# Shaping a nanobody against a Paenibacillus carrier domain

The target is a carrier domain-containing protein from Paenibacillus, possibly just one domain of it. Its site is mostly helical, with leucine, isoleucine and methionine side chains lying among polar and charged ones.

Target sequence: MNKFELVQSIISKIMNVPVEKVTLESVKSDFEHWDSLNQLNLVMELEAIFNVSIPIDEIANIDSVESILHILNSIHN

Starting nanobody: AVQLQASGGGFVQPGGSLRLSCAASGFTFSSYGMGWFRQAPGKEREFVSYINWDGMFTYYEDSVKGRFTISRDNSKNTVYLQMNSLRAEDTATYYCAAIVRNVYHIGLTYYWGQGTQVTVSS

Predicted complex (target, then binder):
């Protein structure tokens, strides 16, 4: 699976939406259940699945699929 | 058996402060992330704050950010919530929980404590 497909699956399960509803253009406001608790859950799953540590100041910048992929690409180098 | 006991609640005027404590036993406290949650009558339990196992990562629900501070003392098996600038909407029963990722599914697993009542009223 590529990074997008993994992020897509994680968001689908956490936000309780069909996987096809999660696209490269998806933003936080597209999801009813993207609250503070699910933001925490999302960060914990991203760190575990991608084996990374996301800096606390980057967590506030997680507001879209694009922002997640940007963060993951910047750490994964 | 896992036991979590929240305490320190009470009655306070708007703008006041309270410090909640949650004493833990029956598990290796220093291996777990801890959280505070609250539930007002007729509402769903909502997330307030999280602190990871060593205290280096903290996270807050937006409406409490800047007013509430979570901390932990692993030598005392205790997590704290310092609540400042309290408002009427902070009135709720406050619960602490040990929080881990679910090993079988994407999601979080909670081990809940007993709550303590916080009432903010003039």
């Amino acid at each position: 699976m590529n990074k997008f497909e993994l992020v897509q699956s994680i968001i689908s399960k956490i936000m309780n939406v069909p996987v096809e509803k999660v696209t490269l253009e998806s933003v936080k406001s597209d999801f009813e259940h993207w609250d503070s608790l699910n933001q925490l859950n999302l960060v914990m799953e991203l760190e575990a699945i991608f084996n990374v540590s996301i800096p606390i100041d980057e967590i506030a910048n997680i507001d879209s699929v694009e922002s997640i992929l940007h963060i993951l690409n910047s750490i994964h180098n | 058996a896992v036991q979590l006991q929240a305490s320190g609640g009470g009655f306070v005027q708007p703008g006041g402060s309270l410090r909640l404590s949650c004493a833990a036993s029956g598990f290796t406290f220093s291996s777990y992330g801890m959280g505070w949650f609250r539930q007002a009558p007729g509402k769903e339990r909502e997330f307030v704050s999280y602190i990871n196992w060593d205290g280096m990562f903290t996270y807050y629900e937006d409406s409490v950010k800047g007013r509430f501070t979570i901390s932990r003392d692993n030598s005392k098996n205790t997590v704290y919530l310092q609540m400042n600038s309290l408002r009427a909407e902070d009135t709720a029963t406050y619960y602490c929980a040990a929080i881990v990722r679910n090993v079988y599914h994407i999601g979080l697993t909670y081990y809940w404590g007993q709550g303590t009542q916080v009432t903010v009223s003039s």

Numbering runs sequentially along each chain and follows no antibody scheme. All structures and outcomes here are computed predictions rather than measurements, so real binding may differ.

## The CDR3 loop

What does Ile106→Glu do in the binder's CDR3?

Prediction: The variant scores far below the starting design. Isoleucine rests against the target's Ile10, Lys13, Ile14 and Glu45, whereas glutamate yields no reliable model of the complex. A negative charge probably sits badly among hydrocarbon side chains and beside another acid.

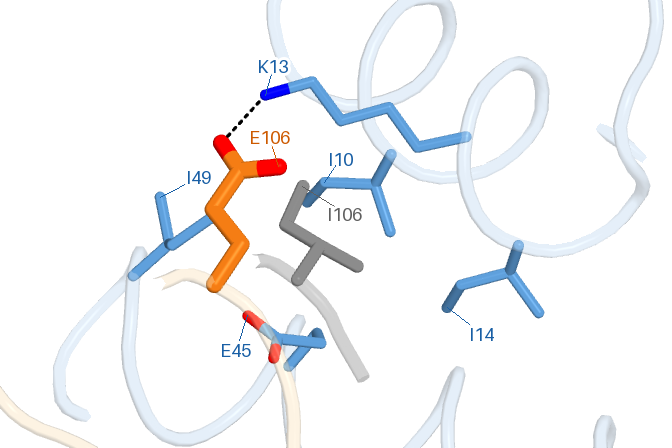
Ile106→Glu is shown with the old side chain gray, the new one orange, and target residues including Ile10, Lys13, Ile14 and Glu45 blue. The close-ups each come from a single predicted structure, whose polar contacts are dashed; the description keeps to bonds found in a majority of the models.

How does Leu108→Val fare, further along the loop?

Prediction: It underperforms the start in silico by a wide margin. Leucine lies against the target's Asn41 and Met44, but with valine the binder's placement is uncertain. Valine is shorter and branches nearer the backbone, so it may not reach the same surface.

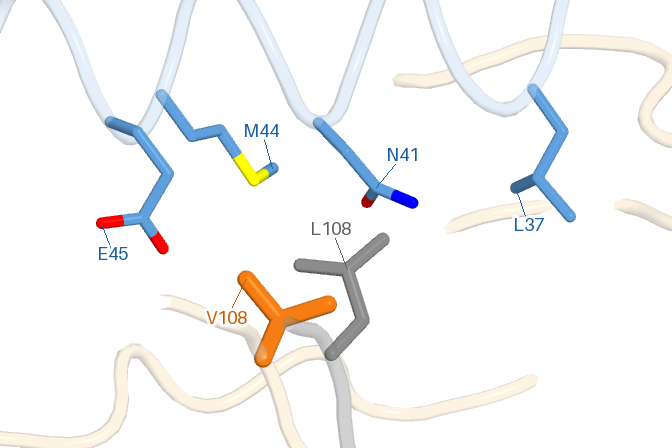
Leu108→Val appears beside the target's Leu37, Asn41, Met44 and Glu45.

What follows from Ile106→Gly?

Prediction: This variant falls far below the start. Glycine has no side chain to cover the target's Ile10 and Ile14, and no dependable complex emerges. Since no charge is added here, the earlier glutamate result may also reflect the loss of isoleucine's packing.

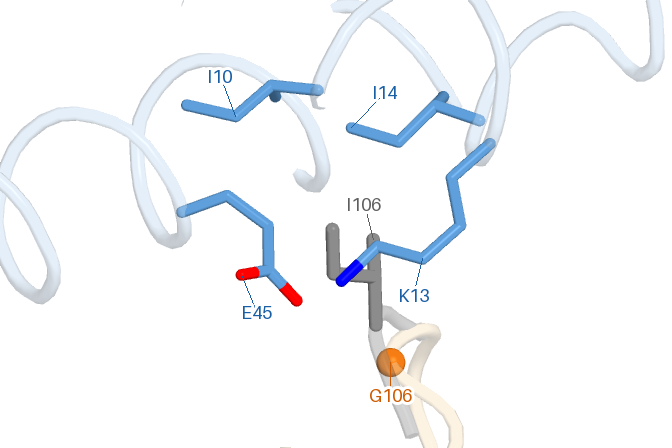
Ile106→Gly is drawn with the target's Ile10, Lys13, Ile14 and Glu45.

What about an aromatic ring, with Leu108→Tyr?

Prediction: It scores far below the starting design. Leucine's fit against the target's Asn41 and Met44 gives way to an uncertain arrangement. Taken with valine, this suggests that shape matters more than simply adding or removing bulk.

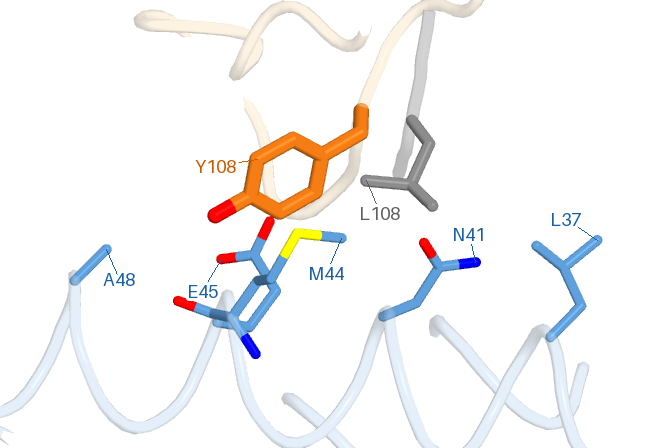
Leu108→Tyr is shown among the target's Leu37, Asn41, Met44, Glu45 and Ala48.

How does the end of CDR3 respond to Tyr110→Arg?

Prediction: In silico, the variant greatly underperforms the start. Tyrosine only grazes the target's Leu37, yet with arginine the binder cannot be placed reliably. So light a contact does not explain the result.

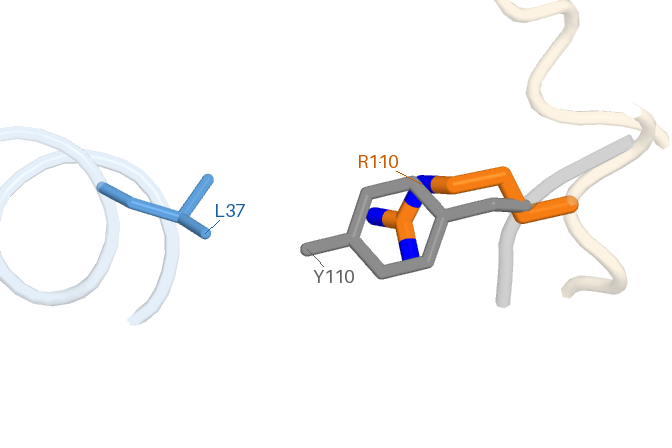
Tyr110→Arg is laid onto the earlier design's pose, near the target's Leu37.

What does Gly107→Gln bring to the loop?

Prediction: It scores far below the start, which remains the best design so far. The glycine backbone forms a hydrogen bond to the target's Glu45, while glutamine gives no trustworthy arrangement. A side chain here may crowd the loop or disfavor a bend that glycine allows.

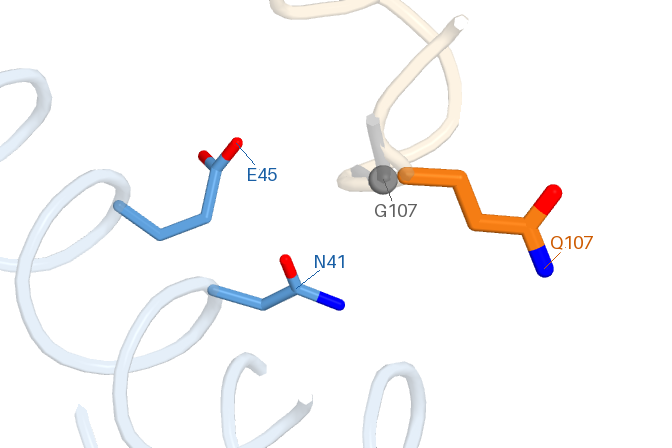
Gly107→Gln appears with the target's Asn41 and Glu45.

## Between CDR2 and CDR3

What happens in the binder's CDR2 with Phe57→Gln?

Prediction: The variant outperforms the start in silico and becomes the best design so far. Phenylalanine packs against the target's Leu40, Ile56 and Ile59. Glutamine keeps the Ile59 contact and forms hydrogen bonds to the target's Glu47 and the backbone of its Ile54. An amide can both donate and accept hydrogen bonds, which plausibly suits these polar groups better than a ring does.

The binder's framework contacts also shift. Its Tyr60 gains a backbone hydrogen bond to the target's Ser36, while its Glu61, along with Tyr59 in CDR2, loses contact with that serine. Binder Phe47 no longer meets target Leu40. Gln57 is carried forward.

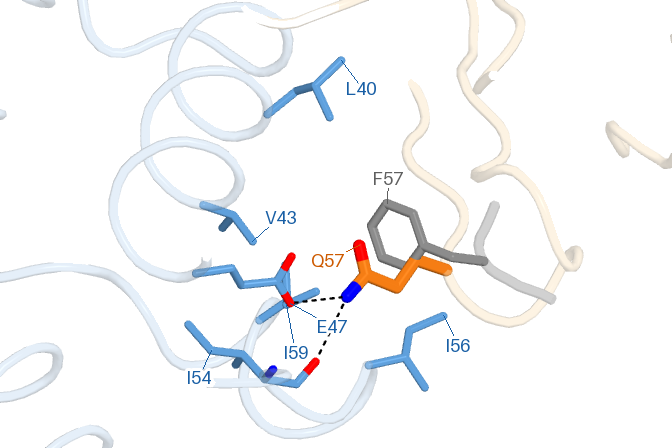
Phe57→Gln is shown with the target's Leu40, Glu47, Ile54, Ile56 and Ile59.

With Gln57 in place, what does Tyr110→Phe do in CDR3?

Prediction: It scores far below the best design so far. Phenylalanine settles against the target's Leu37, which tyrosine only brushes. However, binder Gln57 loses its hydrogen bond to target Glu47, and binder Tyr59 loses contact with target Gln39. Removing the hydroxyl may shift how the binder sits, at a cost greater than the local gain.

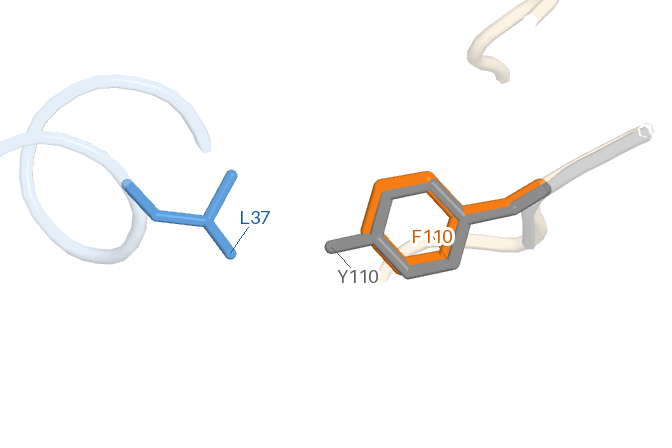
Tyr110→Phe is drawn beside the target's Leu37.

How does a positive charge fare in CDR2, with Gln57→Arg?

Prediction: It scores about level with the best design so far, so Gln57 stays. Arginine replaces the hydrogen bond to the target's Glu47 with a salt bridge, keeps the contacts with its Ile54 backbone and Ile59, and adds packing against its Ile56. Binder Gly107 also regains a backbone hydrogen bond to target Glu45. The cost of ordering a long, flexible side chain may offset these additions.

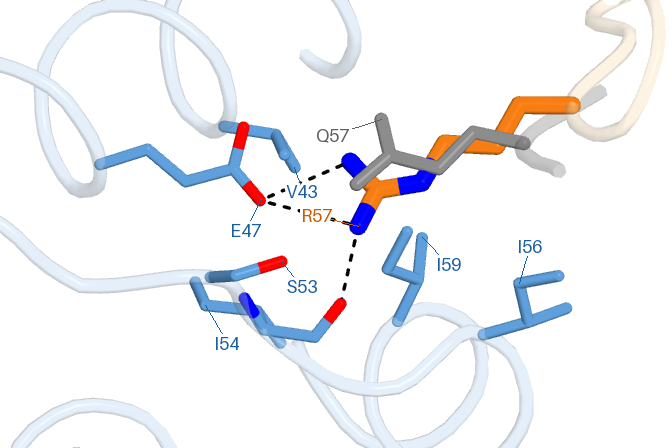
Gln57→Arg appears among the target's Glu47, Ile54, Ile56 and Ile59.

Back in CDR3, what comes of Gly107→Thr?

Prediction: The variant heavily underperforms the best design so far in silico. Glycine now only skims the target's Asn41 and Glu45, yet threonine leaves the complex poorly defined. Glutamine behaves similarly, which points to a need for glycine's small size or backbone freedom.

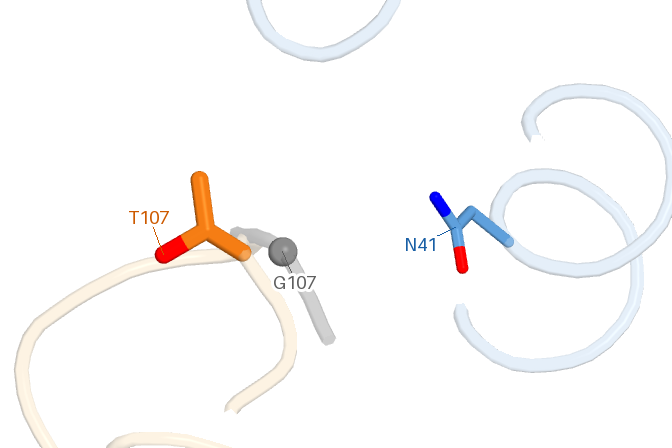
Gly107→Thr is shown next to the target's Asn41.

What does Thr58→Trp do in CDR2?

Prediction: It scores above the best design so far, and Trp58 is carried forward with Gln57. Threonine hardly reaches the target's Ile56, whereas tryptophan lies against it. Binder Tyr50 also picks up target Met44. The broad indole ring probably helps by covering hydrophobic surface that threonine leaves exposed.

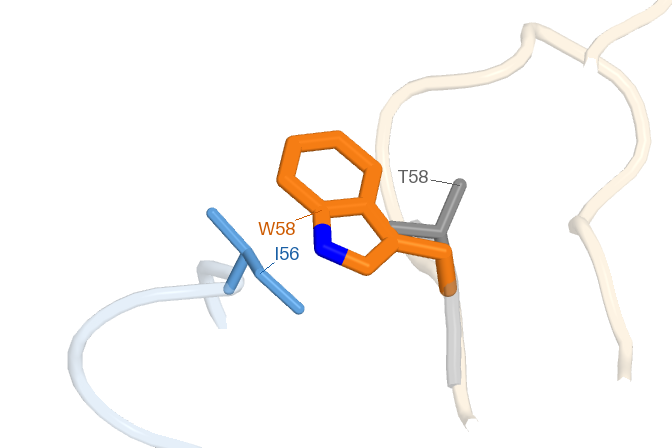
Thr58→Trp is drawn with the target's Ile56.

On this background, how does Leu108→Ala fare in CDR3?

Prediction: It lands far below the best design so far. Leucine contacts the target's Asn41 here, and with alanine no reliable placement is found. A lone methyl group probably cannot fill the space that leucine occupies.

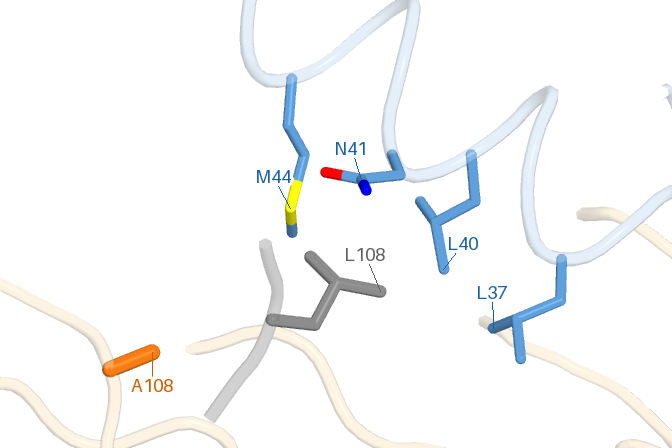
Leu108→Ala is laid onto the earlier design's pose, with the target's Leu37, Leu40, Asn41 and Met44.

And what of Ile106→Gly, now alongside Gln57 and Trp58?

Prediction: It underperforms the best design so far in silico, again by a large margin. Isoleucine still meets the target's Ile10, Lys13, Ile14 and Glu45, and without it the complex is uncertain. The CDR2 changes apparently cannot compensate for losing this patch.

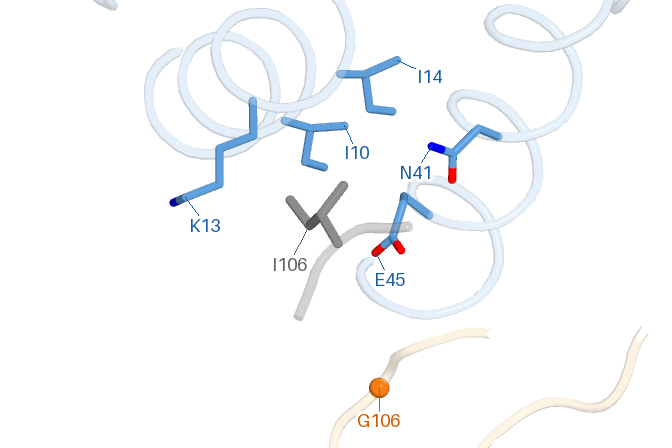
Ile106→Gly is laid onto the earlier design's pose, near the target's Ile10, Lys13, Ile14 and Glu45.

## Along the target helix from Gln39 to Ala48

What is the effect of Tyr59→Trp in the binder's CDR2?

Prediction: It scores below the best design so far. Tryptophan keeps tyrosine's contacts with the target's Gln39, Leu40 and Ile59 and adds its Val43. Target Met44 trades binder Tyr50 for binder Leu108. These contacts do not explain the drop, though the larger ring may fit less comfortably.

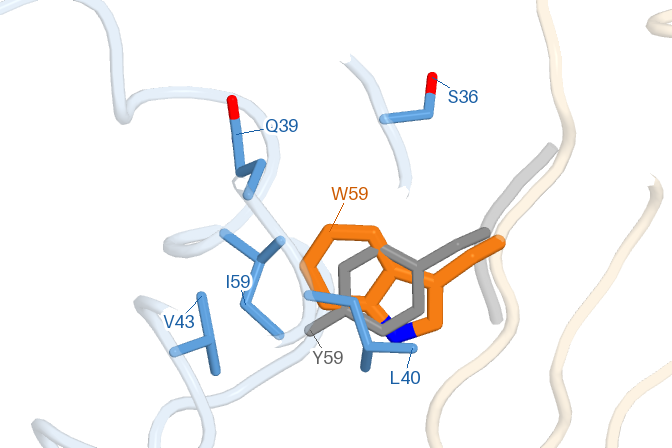
Tyr59→Trp is shown with the target's Ser36, Gln39, Leu40, Val43 and Ile59.

How does the aliphatic alternative, Tyr59→Leu, compare?

Prediction: It roughly matches the best design so far in silico and is not kept. Like tyrosine, leucine meets the target's Gln39, Leu40 and Ile59. Binder Ile99 gains contact with target Leu40, and target Met44 again passes from binder Tyr50 to Leu108. An aromatic ring therefore seems optional here.

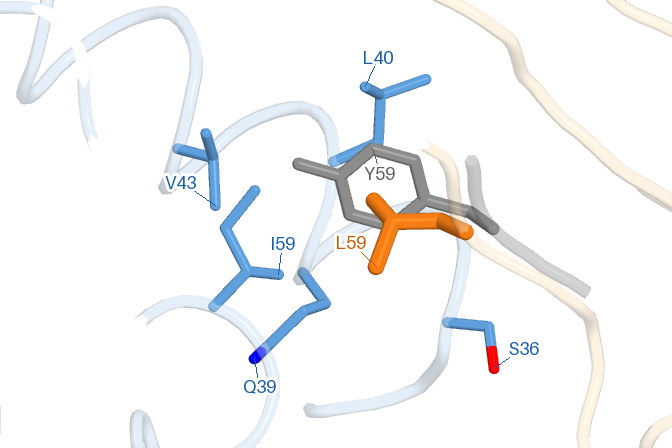
Tyr59→Leu appears beside the target's Ser36, Gln39, Leu40, Val43 and Ile59.

Where does Tyr59→Phe fall?

Prediction: It scores above the best design so far, and Phe59 is carried forward. Phenylalanine retains the contacts with the target's Gln39, Leu40 and Ile59 and adds its Val43, with the same exchange of partners at target Met44. Tryptophan makes those contacts too, so reaching Val43 cannot be the whole explanation. A ring without a hydroxyl or extra bulk may best match this largely nonpolar patch.

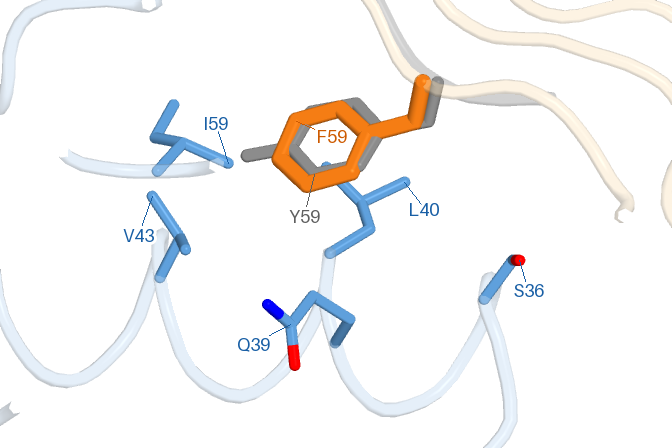
Tyr59→Phe is drawn among the target's Ser36, Gln39, Leu40, Val43 and Ile59.

What does Arg101→Asn do in the binder's CDR3?

Prediction: In silico, it greatly underperforms the best design so far. Arginine lies along the target's Met44, Glu45 and Ala48 and forms a salt bridge with that glutamate, while asparagine gives no dependable complex. Both reach and charge are lost, and this variant cannot separate their effects.

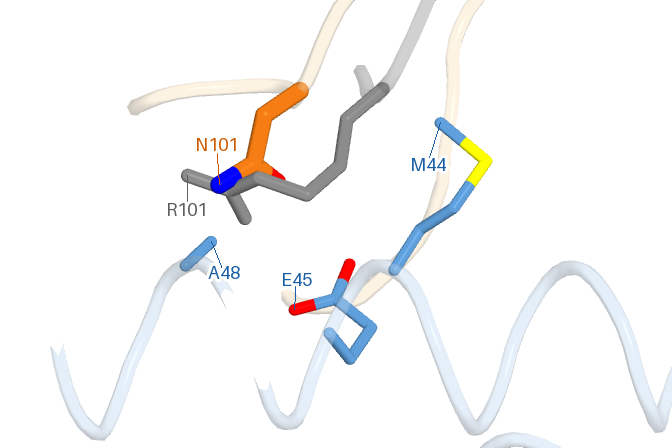
Arg101→Asn is shown with the target's Met44, Glu45 and Ala48.

## The whole interface

The best design overall carries Phe57→Gln + Thr58→Trp + Tyr59→Phe. It scores far above the start, and its interface is predicted with confidence.

Final nanobody: AVQLQASGGGFVQPGGSLRLSCAASGFTFSSYGMGWFRQAPGKEREFVSYINWDGMQWFYEDSVKGRFTISRDNSKNTVYLQMNSLRAEDTATYYCAAIVRNVYHIGLTYYWGQGTQVTVSS

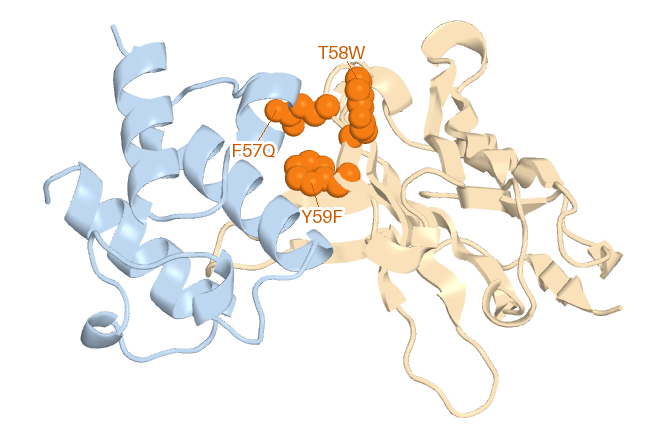
The final complex is shown with the target pale blue, the binder pale orange, and the side chains that differ from the start as orange spheres.

In the binder's CDR2, the predictions favor glutamine at 57, or about equally arginine, to engage the target's Glu47 and Ile54 backbone. They favor tryptophan at 58 over target Ile56, and phenylalanine at 59 against target Gln39, Leu40, Val43 and Ile59. The binder's Phe47, Tyr50 and Tyr60 add contacts around target Ser36, Leu37 and Leu40, though no variant tests them.

In CDR3, they favor Arg101 for its length and its charge opposite target Glu45, hydrophobic Ile106 against target Ile10 and Ile14, glycine at 107, and Leu108 across target Leu40, Asn41 and Met44. Binder Tyr110 is preferred despite its slight contact. The predicted things to avoid in the binder are a short neutral residue at 101, an acid or glycine at 106, a side chain at 107, a smaller or aromatic residue at 108, arginine or phenylalanine at 110, and tryptophan at 59.